The target is a PemK/MazF family toxin from a type II toxin-antitoxin system in Microbispora; the stretch shown may be one domain of it. Toxins of this family typically act by cutting RNA.

Target sequence: MWWADVPYEDGPGHKVRPCVVLRTHRGGAEVLKITSQDRSDRSDHVEIPTRTWDPDADHNSFLDLTGPVRVPVSDFQDRAGTLDARVWRQVCRLHEITPN

The binder is a 90-residue helical miniprotein, and it starts from this sequence: SLLSPAEALREVERILDEVSGMSAQEIAEFAERPSMQRRLSRLAEAAVESEELMNKIEKILAKLEGQPDVQLNFLIHFDKAEKAKKAAQQ

Predicted complex (target, then binder):
Amino acid sequence: MWWADVPYEDGPGHKVRPCVVLRTHRGGAEVLKITSQDRSDRSDHVEIPTRTWDPDADHNSFLDLTGPVRVPVSDFQDRAGTLDARVWRQVCRLHEITPN
Amino acid sequence: SLLSPAEALREVERILDEVSGMSAQEIAEFAERPSMQRRLSRLAEAAVESEELMNKIEKILAKLEGQPDVQLNFLIHFDKAEKAKKAAQQ
């Protein structure tokens, strides 16, 4: 998982947040977004621990398994942590990525 | 000094050999090492000088599809080196 600058969906501005990198290309990467909003009722999201990148967190986050977005390389910052291997395998199956 | 294209391609192949058999967590930690960051920076500096070399490096690194940390770290260094070269040409 990587910190990256992601535009807001419904207005001007952007926010630095953790993302899961699917594939790289010249100039950037395709990523899946993570939200702090409760998405436990959705089948296209999976719950992940927020404490991986925010040790003061009081609730988990949700990874959007669908709808990848492109992020330019200049909008990536530091590595945020490691996605749980079970979740990563699920992502790989959905996006036809061969896991290492 | 700047790596030659032949030296850069050998270095990329060494990196693939070094990560062979590593888990996702191990590759991520390997890529974060200061020595690995310096190696990726040197590759990026060479790649900025030759589009053909950049294309070859990208093709070789694509073999790590399931673990993009090495590729992304390389691309970050490439972007920094490209910007530094552009600034120096002003």

The site on the target mixes greasy and charged surface. Trp2, Val21, Thr24, Val73 and Phe76 form a largely apolar patch, with Trp88 nearby. Three arginines, Arg23, Arg26 and Arg79, bring positive charge, and the chain end from Glu96 to Asn100 offers backbone to bond with. The starting binder covers the patch with its last helix, mainly Leu72, Leu75 and Ile76. Asp69 on that helix hydrogen-bonds to target Trp2. Helix 4 meets target Arg26 through Glu51, Met54, Asn55 and Glu58, while Gln25, Ala28 and Glu32 on helix 2 sit near target Arg79 and Thr82. The loop at Glu65 and Gly66 bonds to the target's chain end.

Every structure here, and every gain, loss or wash, is a computational estimate, not a measurement. Each mutant is built on the best design so far, called the parent.

The first mutant is Gln25→Glu. In the parent, Gln25 on helix 2 hydrogen-bonds to target Thr82. Once the swap is made, the binder is predicted to grip the target about as tightly as the parent does, so the parent stays. Glu25 keeps the hydrogen bond to Thr82, which probably explains the tie: both side chains are polar and similar in size.

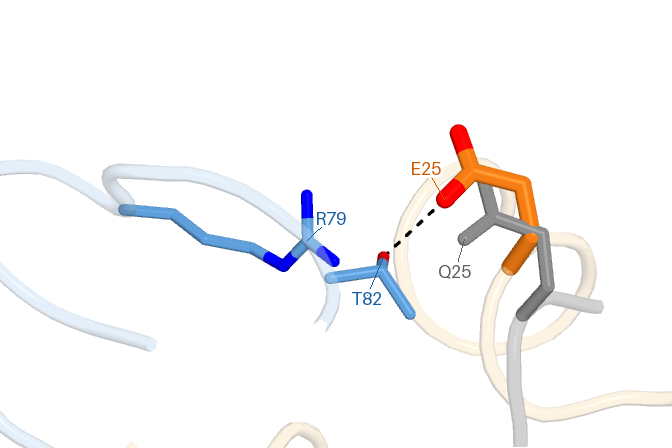
Close-up of binder Gln25→Glu, with the old side chain gray, the new one orange, and target Arg79 and Thr82 blue. Only one of the repeated predictions is pictured each time, with dashes for its possible hydrogen bonds; only those that persist from model to model count as bonds in the text.

Next comes Leu64→His/Leu72→Val. Leu64, in the loop before the last helix, only grazes target Asn100; Leu72, on that helix, lies against target Trp2 and Phe76. In terms of binding the target, the pair presumably makes the binder superior to the parent, and it becomes the new parent. Val72 still covers Trp2 and Phe76 and adds Val21, while His64 has no lasting contact. Around them, Glu65 gains a salt bridge with target Arg23 and Asp69 now rests against target Arg79. The swaps arrive together, so neither can claim the gain.

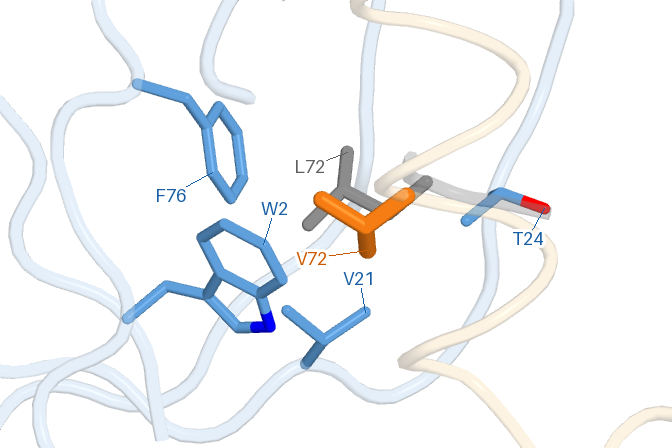
Close-up of binder Leu72→Val beside target Trp2, Val21, Thr24 and Phe76.

The next mutant is Glu32→Asp/Gln71→Leu. Glu32 on helix 2 just brushes target Arg79, and Gln71 on the last helix lies over target Thr24. The predicted binding outcome, with the parent as the point of comparison, is a loss, and the parent stays. Asp32 does form a salt bridge with Arg79, and Leu71 stays on Thr24, but Asp69 loses its own contact and salt bridge with Arg79. One acid seems to have replaced another at the same arginine, leaving no net benefit in charge.

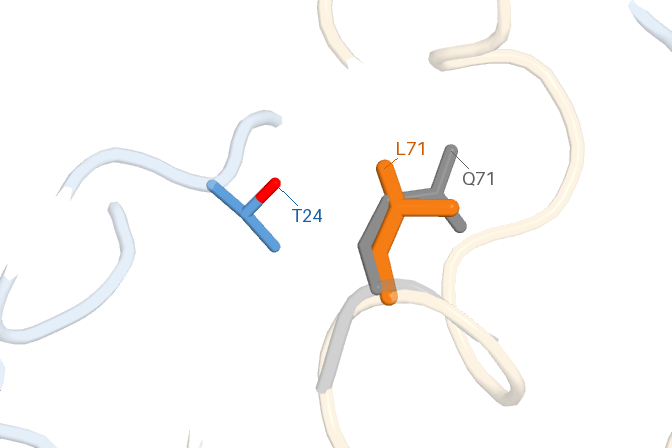
Close-up of binder Gln71→Leu beside target Thr24.

Leu75→Ala trims a side chain on the last helix that rests on target Thr24. Once it is made, the binder is expected to grip the target more loosely than the parent does; the parent is kept. Ala75 merely skims target Val73. Ile76 picks up Val73 and Phe78 reaches target Arg26, but Asn73 comes away from target Trp2. The likely reason is lost apolar surface, since alanine is much smaller than leucine.

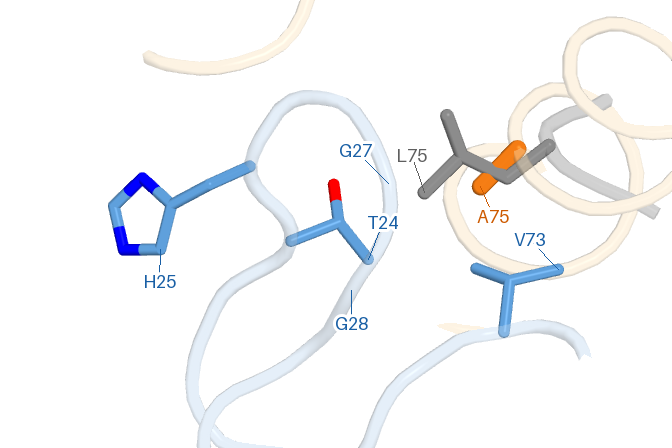
Close-up of binder Leu75→Ala beside target Thr24, His25, Gly27, Gly28 and Val73.

Ala28→Val/Gln71→Leu touches two helices. Ala28 on helix 2 sits against target Arg79, and Gln71 covers target Thr24. In terms of binding the target, the pair presumably makes the binder far inferior to the parent, which remains in place. The model does not settle on a trustworthy arrangement, so no new contacts can be read for either residue. Valine's extra bulk at 28 may be part of the problem, but the two swaps cannot be separated here.

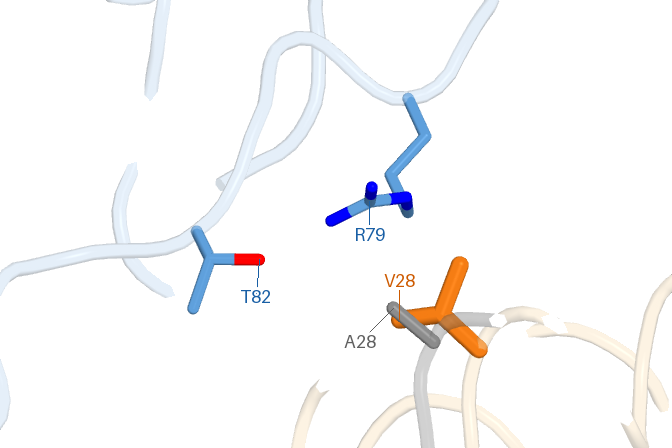
Close-up of binder Ala28→Val beside target Arg79 and Thr82.

Gly21→Lys/Gly66→Phe fills in two loop glycines. Gly21 lightly touches target Asn100; Gly66 shares a backbone-to-backbone hydrogen bond with target Thr98. The predicted binding outcome against the parent is a loss, and the parent carries on. Lys21 finds no lasting partner, and Phe66 only glances off target Trp88. Glu65 moves onto Thr98 but gives up its salt bridge with target Arg23, and Ala28 leaves target Arg79. A large ring where there was no side chain may well be disruptive, though Lys21 could share the blame.

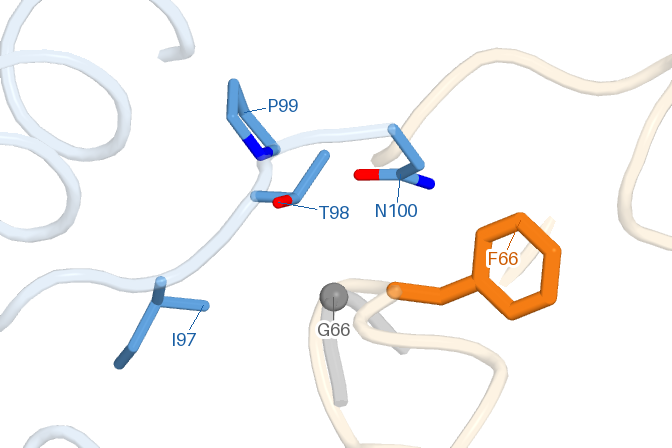
Close-up of binder Gly66→Phe beside target Ile97, Thr98, Pro99 and Asn100.

Gln25→Leu/Ala28→Glu changes two neighbors on helix 2. Gln25 hydrogen-bonds to target Thr82, and Ala28 rests against target Arg79. Once the pair is made, the binder is predicted to grip the target more loosely than the parent does, and the parent stays. On paper Glu28 does well, with a salt bridge to Arg79 and a hydrogen bond to Thr82. Leu25, however, hardly meets Thr82, and Asp69 loses its contact with Arg79. The new charge pairing apparently does not repay the cost of the pair, perhaps because glutamate is far bulkier than alanine.

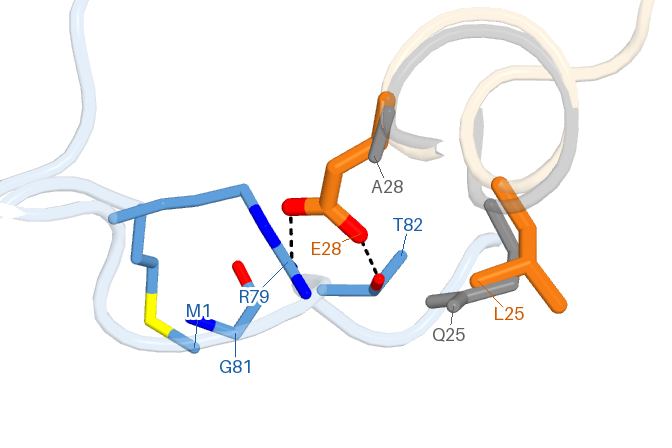
Close-up of binder Gln25→Leu/Ala28→Glu beside target Met1, Arg79, Gly81 and Thr82.

Gly21→Lys returns in Gly21→Lys/Val72→Leu. Gly21 grazes target Asn100, and Val72 covers target Trp2, Val21 and Phe76. In terms of binding the target, this mutant is presumably on par with the parent, which is retained. Leu72 keeps Trp2 and Phe76 but drops Val21, and Lys21 again has no firm contact. Glu32 gains a salt bridge with target Arg79 while Gln25 loses its bond to target Thr82. Gains and losses may simply cancel; valine and leucine are both apolar and close in size.

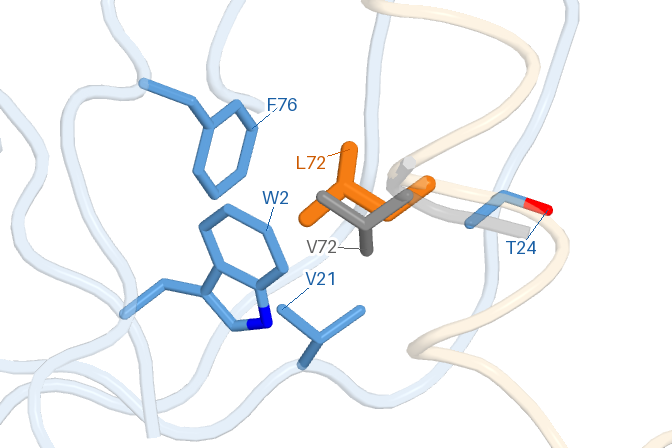
Close-up of binder Val72→Leu beside target Trp2, Val21, Thr24 and Phe76.

Gly66→Ile tests the loop glycine alone. Gly66 still shares its backbone-to-backbone hydrogen bond with target Thr98. The predicted binding outcome against the parent is a large loss, so the parent is unchanged. Ile66 makes no dependable contact, and Glu65 loses its salt bridge with target Arg23, while Phe78 settles on target Arg26. Glycine's lack of a side chain is probably what matters, as a branched, bulky residue has to find room in the same loop.

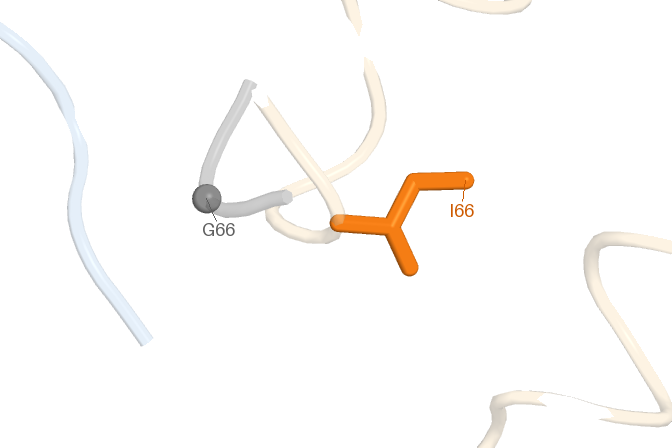
Close-up of binder Gly66→Ile, with the old binder laid onto the new pose and no target residue near enough to draw.

Gln25→Glu is now tried on the current parent, where Gln25 still hydrogen-bonds to target Thr82. Once it is made, the binder is predicted to hold the target about as tightly as the parent does, and nothing is carried forward. Glu25 keeps the bond to Thr82, and the backbone of Gly66 adds one to target Trp88. Again the two polar side chains look interchangeable.

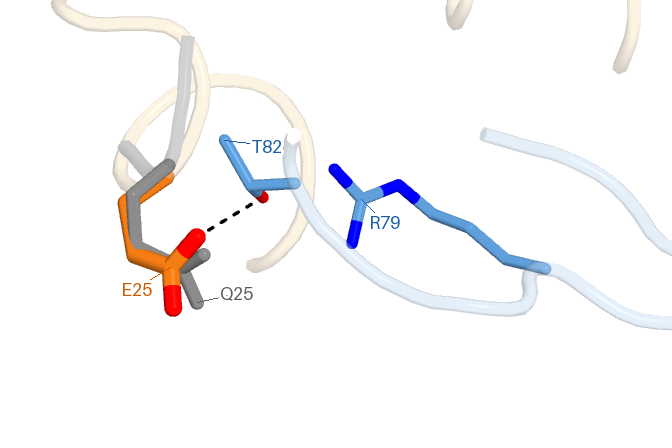
Close-up of binder Gln25→Glu in the later parent, beside target Arg79 and Thr82.

Glu65→Lys reverses a charge in the loop. Glu65 forms a salt bridge with target Arg23, touches target Ile97, and hydrogen-bonds through its side chain to the backbone of target Thr98. In terms of binding the target, the swap presumably leaves the binder on par with the parent, which stays. Lys65 lies on target Pro99 instead, and Gly66 loses its bond to Thr98. Gln67 gains contact with target Trp88 and a side-chain hydrogen bond to the backbone of target Leu83, which may offset the lost salt bridge.

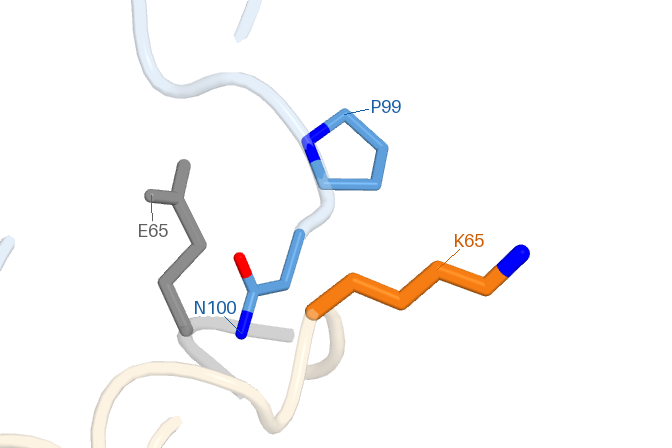
Close-up of binder Glu65→Lys, with the old binder laid onto the new pose, beside target Pro99 and Asn100.

Val72→Phe/Ile76→Leu reshapes the apolar face of the last helix. Val72 covers target Trp2, Val21 and Phe76, and Ile76 also lies against Trp2. The predicted binding outcome against the parent is a loss; the parent stands. Phe72 reaches target Thr24 and Ala29 but leaves Val21, and Leu76 stays on Trp2. Meanwhile Asp69 loses its hydrogen bond to Trp2 and its contact with target Arg79. A large, rigid ring may crowd its neighbors, but Leu76 could contribute too.

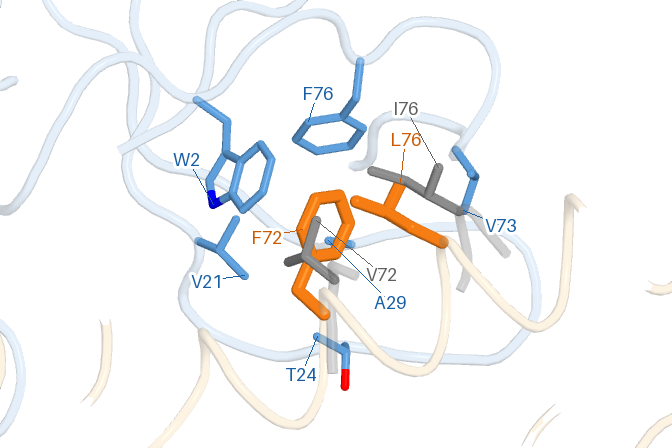
Close-up of binder Val72→Phe/Ile76→Leu beside target Trp2, Val21, Thr24, Ala29, Val73 and Phe76.

Glu58→His/Val72→Met joins helix 4 to the last helix. Glu58 lies against target Arg26 and hydrogen-bonds through its side chain to that residue's backbone; Val72 covers target Trp2, Val21 and Phe76. Once the pair is made, the binder is predicted to grip the target more tightly than the parent does, and it becomes the new parent. His58 stays on Arg26 without the hydrogen bond. Met72 keeps all three of its partners and adds target Thr24, plausibly because methionine is longer and flexible. The pair shares the credit.

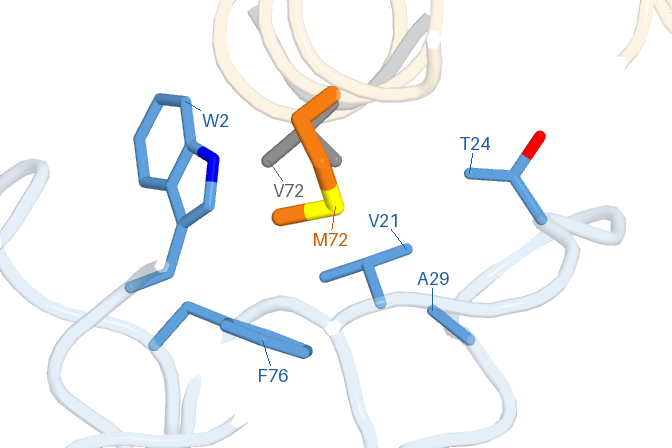
Close-up of binder Val72→Met beside target Trp2, Val21, Thr24, Ala29 and Phe76.

Met72→Leu examines that position alone. Met72 touches target Trp2, Val21, Thr24 and Phe76. In terms of binding the target, the swap presumably makes the binder inferior to the parent, which keeps its methionine. Leu72 holds only Trp2 and Phe76. The backbone of Met22 also loses its hydrogen bond to target Asn100, and Asp69 shifts from target Arg79 toward Trp2. The shorter side chain probably covers too little of the apolar patch.

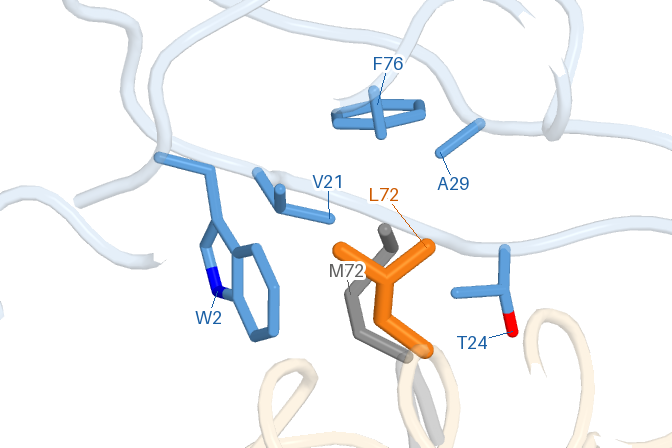
Close-up of binder Met72→Leu beside target Trp2, Val21, Thr24, Ala29 and Phe76.

Ala31→Met sits on helix 2, where Ala31 has no lasting contact with the target. The predicted binding outcome against the parent is a gain, and this mutant becomes the parent. Met31 does not make a lasting contact either, and the one recorded change is the loss of a hydrogen bond from the backbone of Gly66 to target Trp88. The contacts do not explain the improvement.

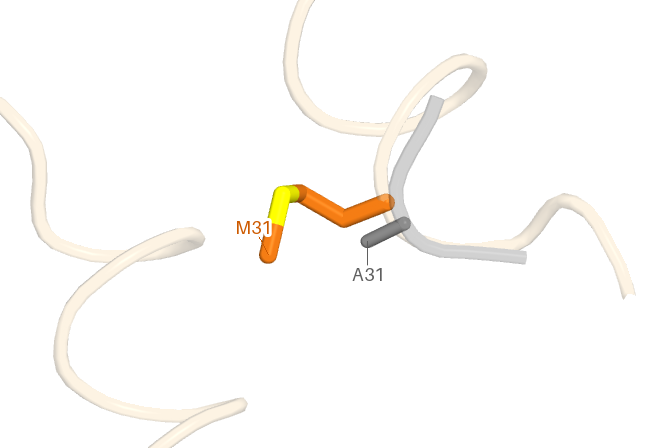
Close-up of binder Ala31→Met, with no target residue near enough to draw.

Asp69→Thr removes a charge at the start of the last helix. Asp69 hydrogen-bonds to target Trp2 and forms a salt bridge with target Arg79. Once the swap is made, the binder is expected to grip the target more loosely than the parent does, and the parent remains. Thr69 only skims both residues. The simplest reading is that a neutral side chain cannot replace the acid's charge pairing with Arg79.

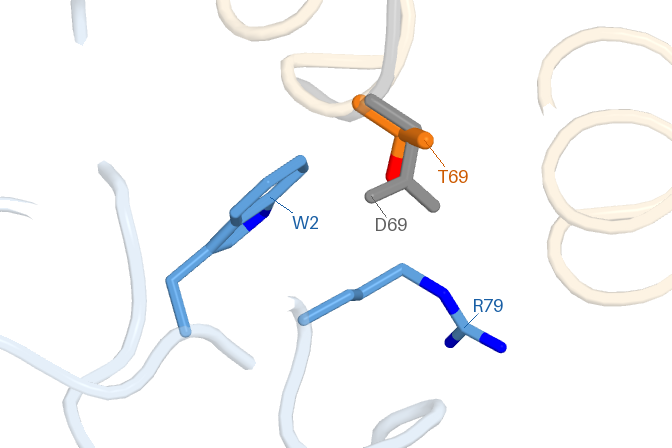
Close-up of binder Asp69→Thr beside target Trp2 and Arg79.

Asp69→Arg/Leu75→Ser alters two residues of that helix. Asp69 has the contacts just described, and Leu75 now covers target Thr24, Gly27, Gly28 and Val73. In terms of binding the target, the pair presumably makes the binder far inferior to the parent, which is kept. No reliable arrangement emerges, so new contacts cannot be listed. Arginine would set like charge near target Arg79, and serine is small and polar for an apolar spot; either or both may matter.

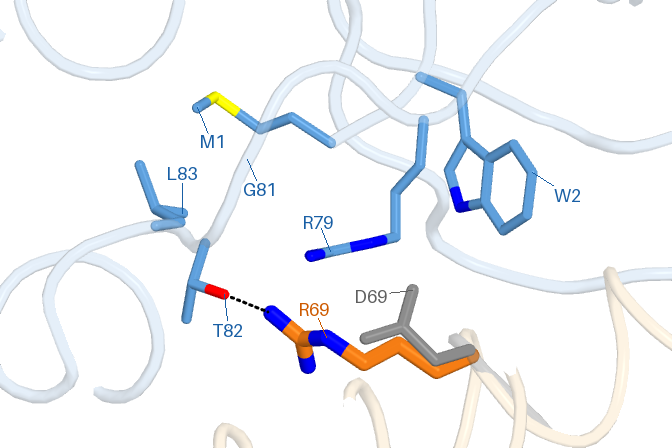
Close-up of binder Asp69→Arg beside target Met1, Trp2, Arg79, Gly81, Thr82 and Leu83.

Ala28→Leu enlarges the helix 2 residue that rests on target Arg79. The predicted binding outcome against the parent is a loss, and the parent holds. Leu28 actually touches more, reaching target Thr82 as well as Arg79. Elsewhere the backbone of Met22 loses its hydrogen bond to target Asn100, and Leu75 leaves target Val73. The added bulk may disturb the fit around it.

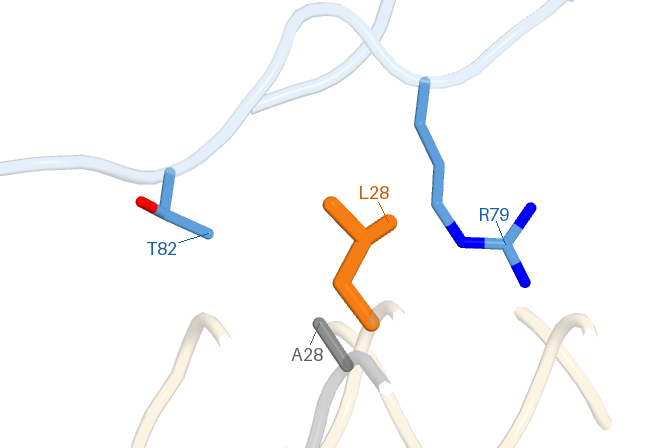
Close-up of binder Ala28→Leu beside target Arg79 and Thr82.

Gln25→Leu/Asp79→Phe pairs helix 2 with the far end of the last helix. Gln25 hydrogen-bonds to target Thr82, and Asp79 lies against target Val73. Once the pair is made, the binder is predicted to grip the target about as tightly as the parent does, and the parent is left as it is. Leu25 scarcely meets Thr82, while Phe79 covers both Val73 and target Ser74. The larger apolar contact may make up for the lost hydrogen bond.

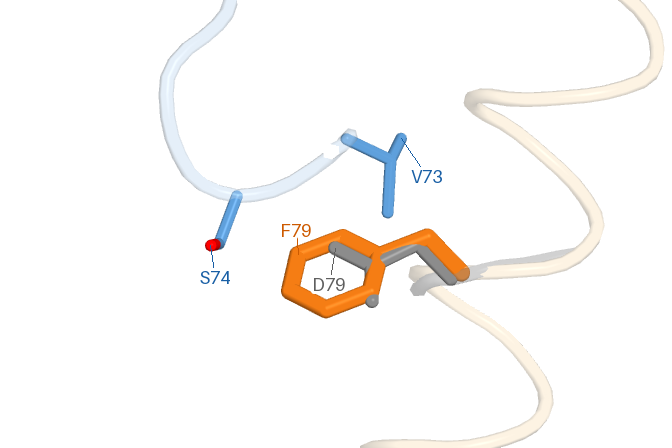
Close-up of binder Asp79→Phe beside target Val73 and Ser74.

The best design is therefore the parent that gained Met31. It differs from the start by Ala31→Met, Glu58→His, Leu64→His and Leu72→Met, and is predicted to bind far better, through a confidently modelled interface: SLLSPAEALREVERILDEVSGMSAQEIAEFMERPSMQRRLSRLAEAAVESEELMNKIHKILAKHEGQPDVQMNFLIHFDKAEKAKKAAQQ

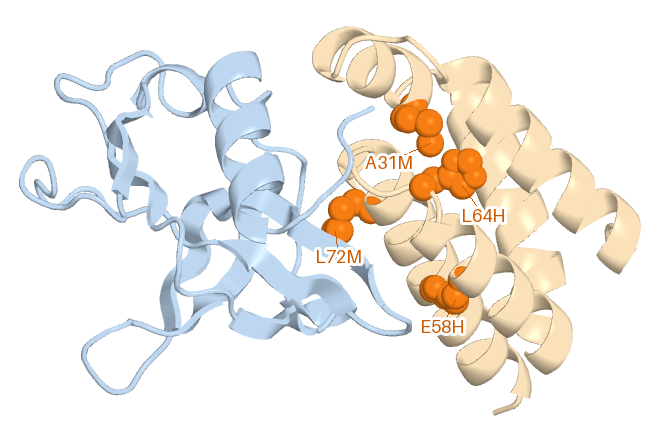
The whole final complex, target pale blue and binder pale orange, with the side chains that differ from the start as orange spheres.

What this target wants, as far as the predictions go, is a last helix that lays apolar side chains on the patch and keeps an acid at its edge. Position 72 is central. Methionine is favored there, reaching target Trp2, Val21, Thr24 and Phe76; leucine covers less and loses when tested alone, and phenylalanine loses in company with another swap. Position 75 favors leucine over alanine, and serine appears only in a heavily losing pair. Position 69 favors aspartate, which serves both target Trp2 and Arg79; threonine loses alone, and arginine sits in that same losing pair.

Two positions favor being small. Ala28 beats leucine directly, and valine and glutamate both lose in pairs, even though glutamate gains a salt bridge. Gly66 is best left without a side chain: isoleucine alone costs a great deal, and phenylalanine loses alongside Lys21. Extra contacts at such places are no promise of tighter predicted binding.

Other positions look forgiving. Glu25 matches Gln25 twice, and Lys65 matches Glu65. Leu71 appears only in losing pairs, so keeping Gln71 is the cautious choice, not a proven need. His58 and His64 each arrived with a change at 72, so their own worth is open, and Met31 helps for reasons the contacts do not show. Glu51, Met54 and Asn55, which hold target Arg26, were never varied; keeping them is sensible but untested.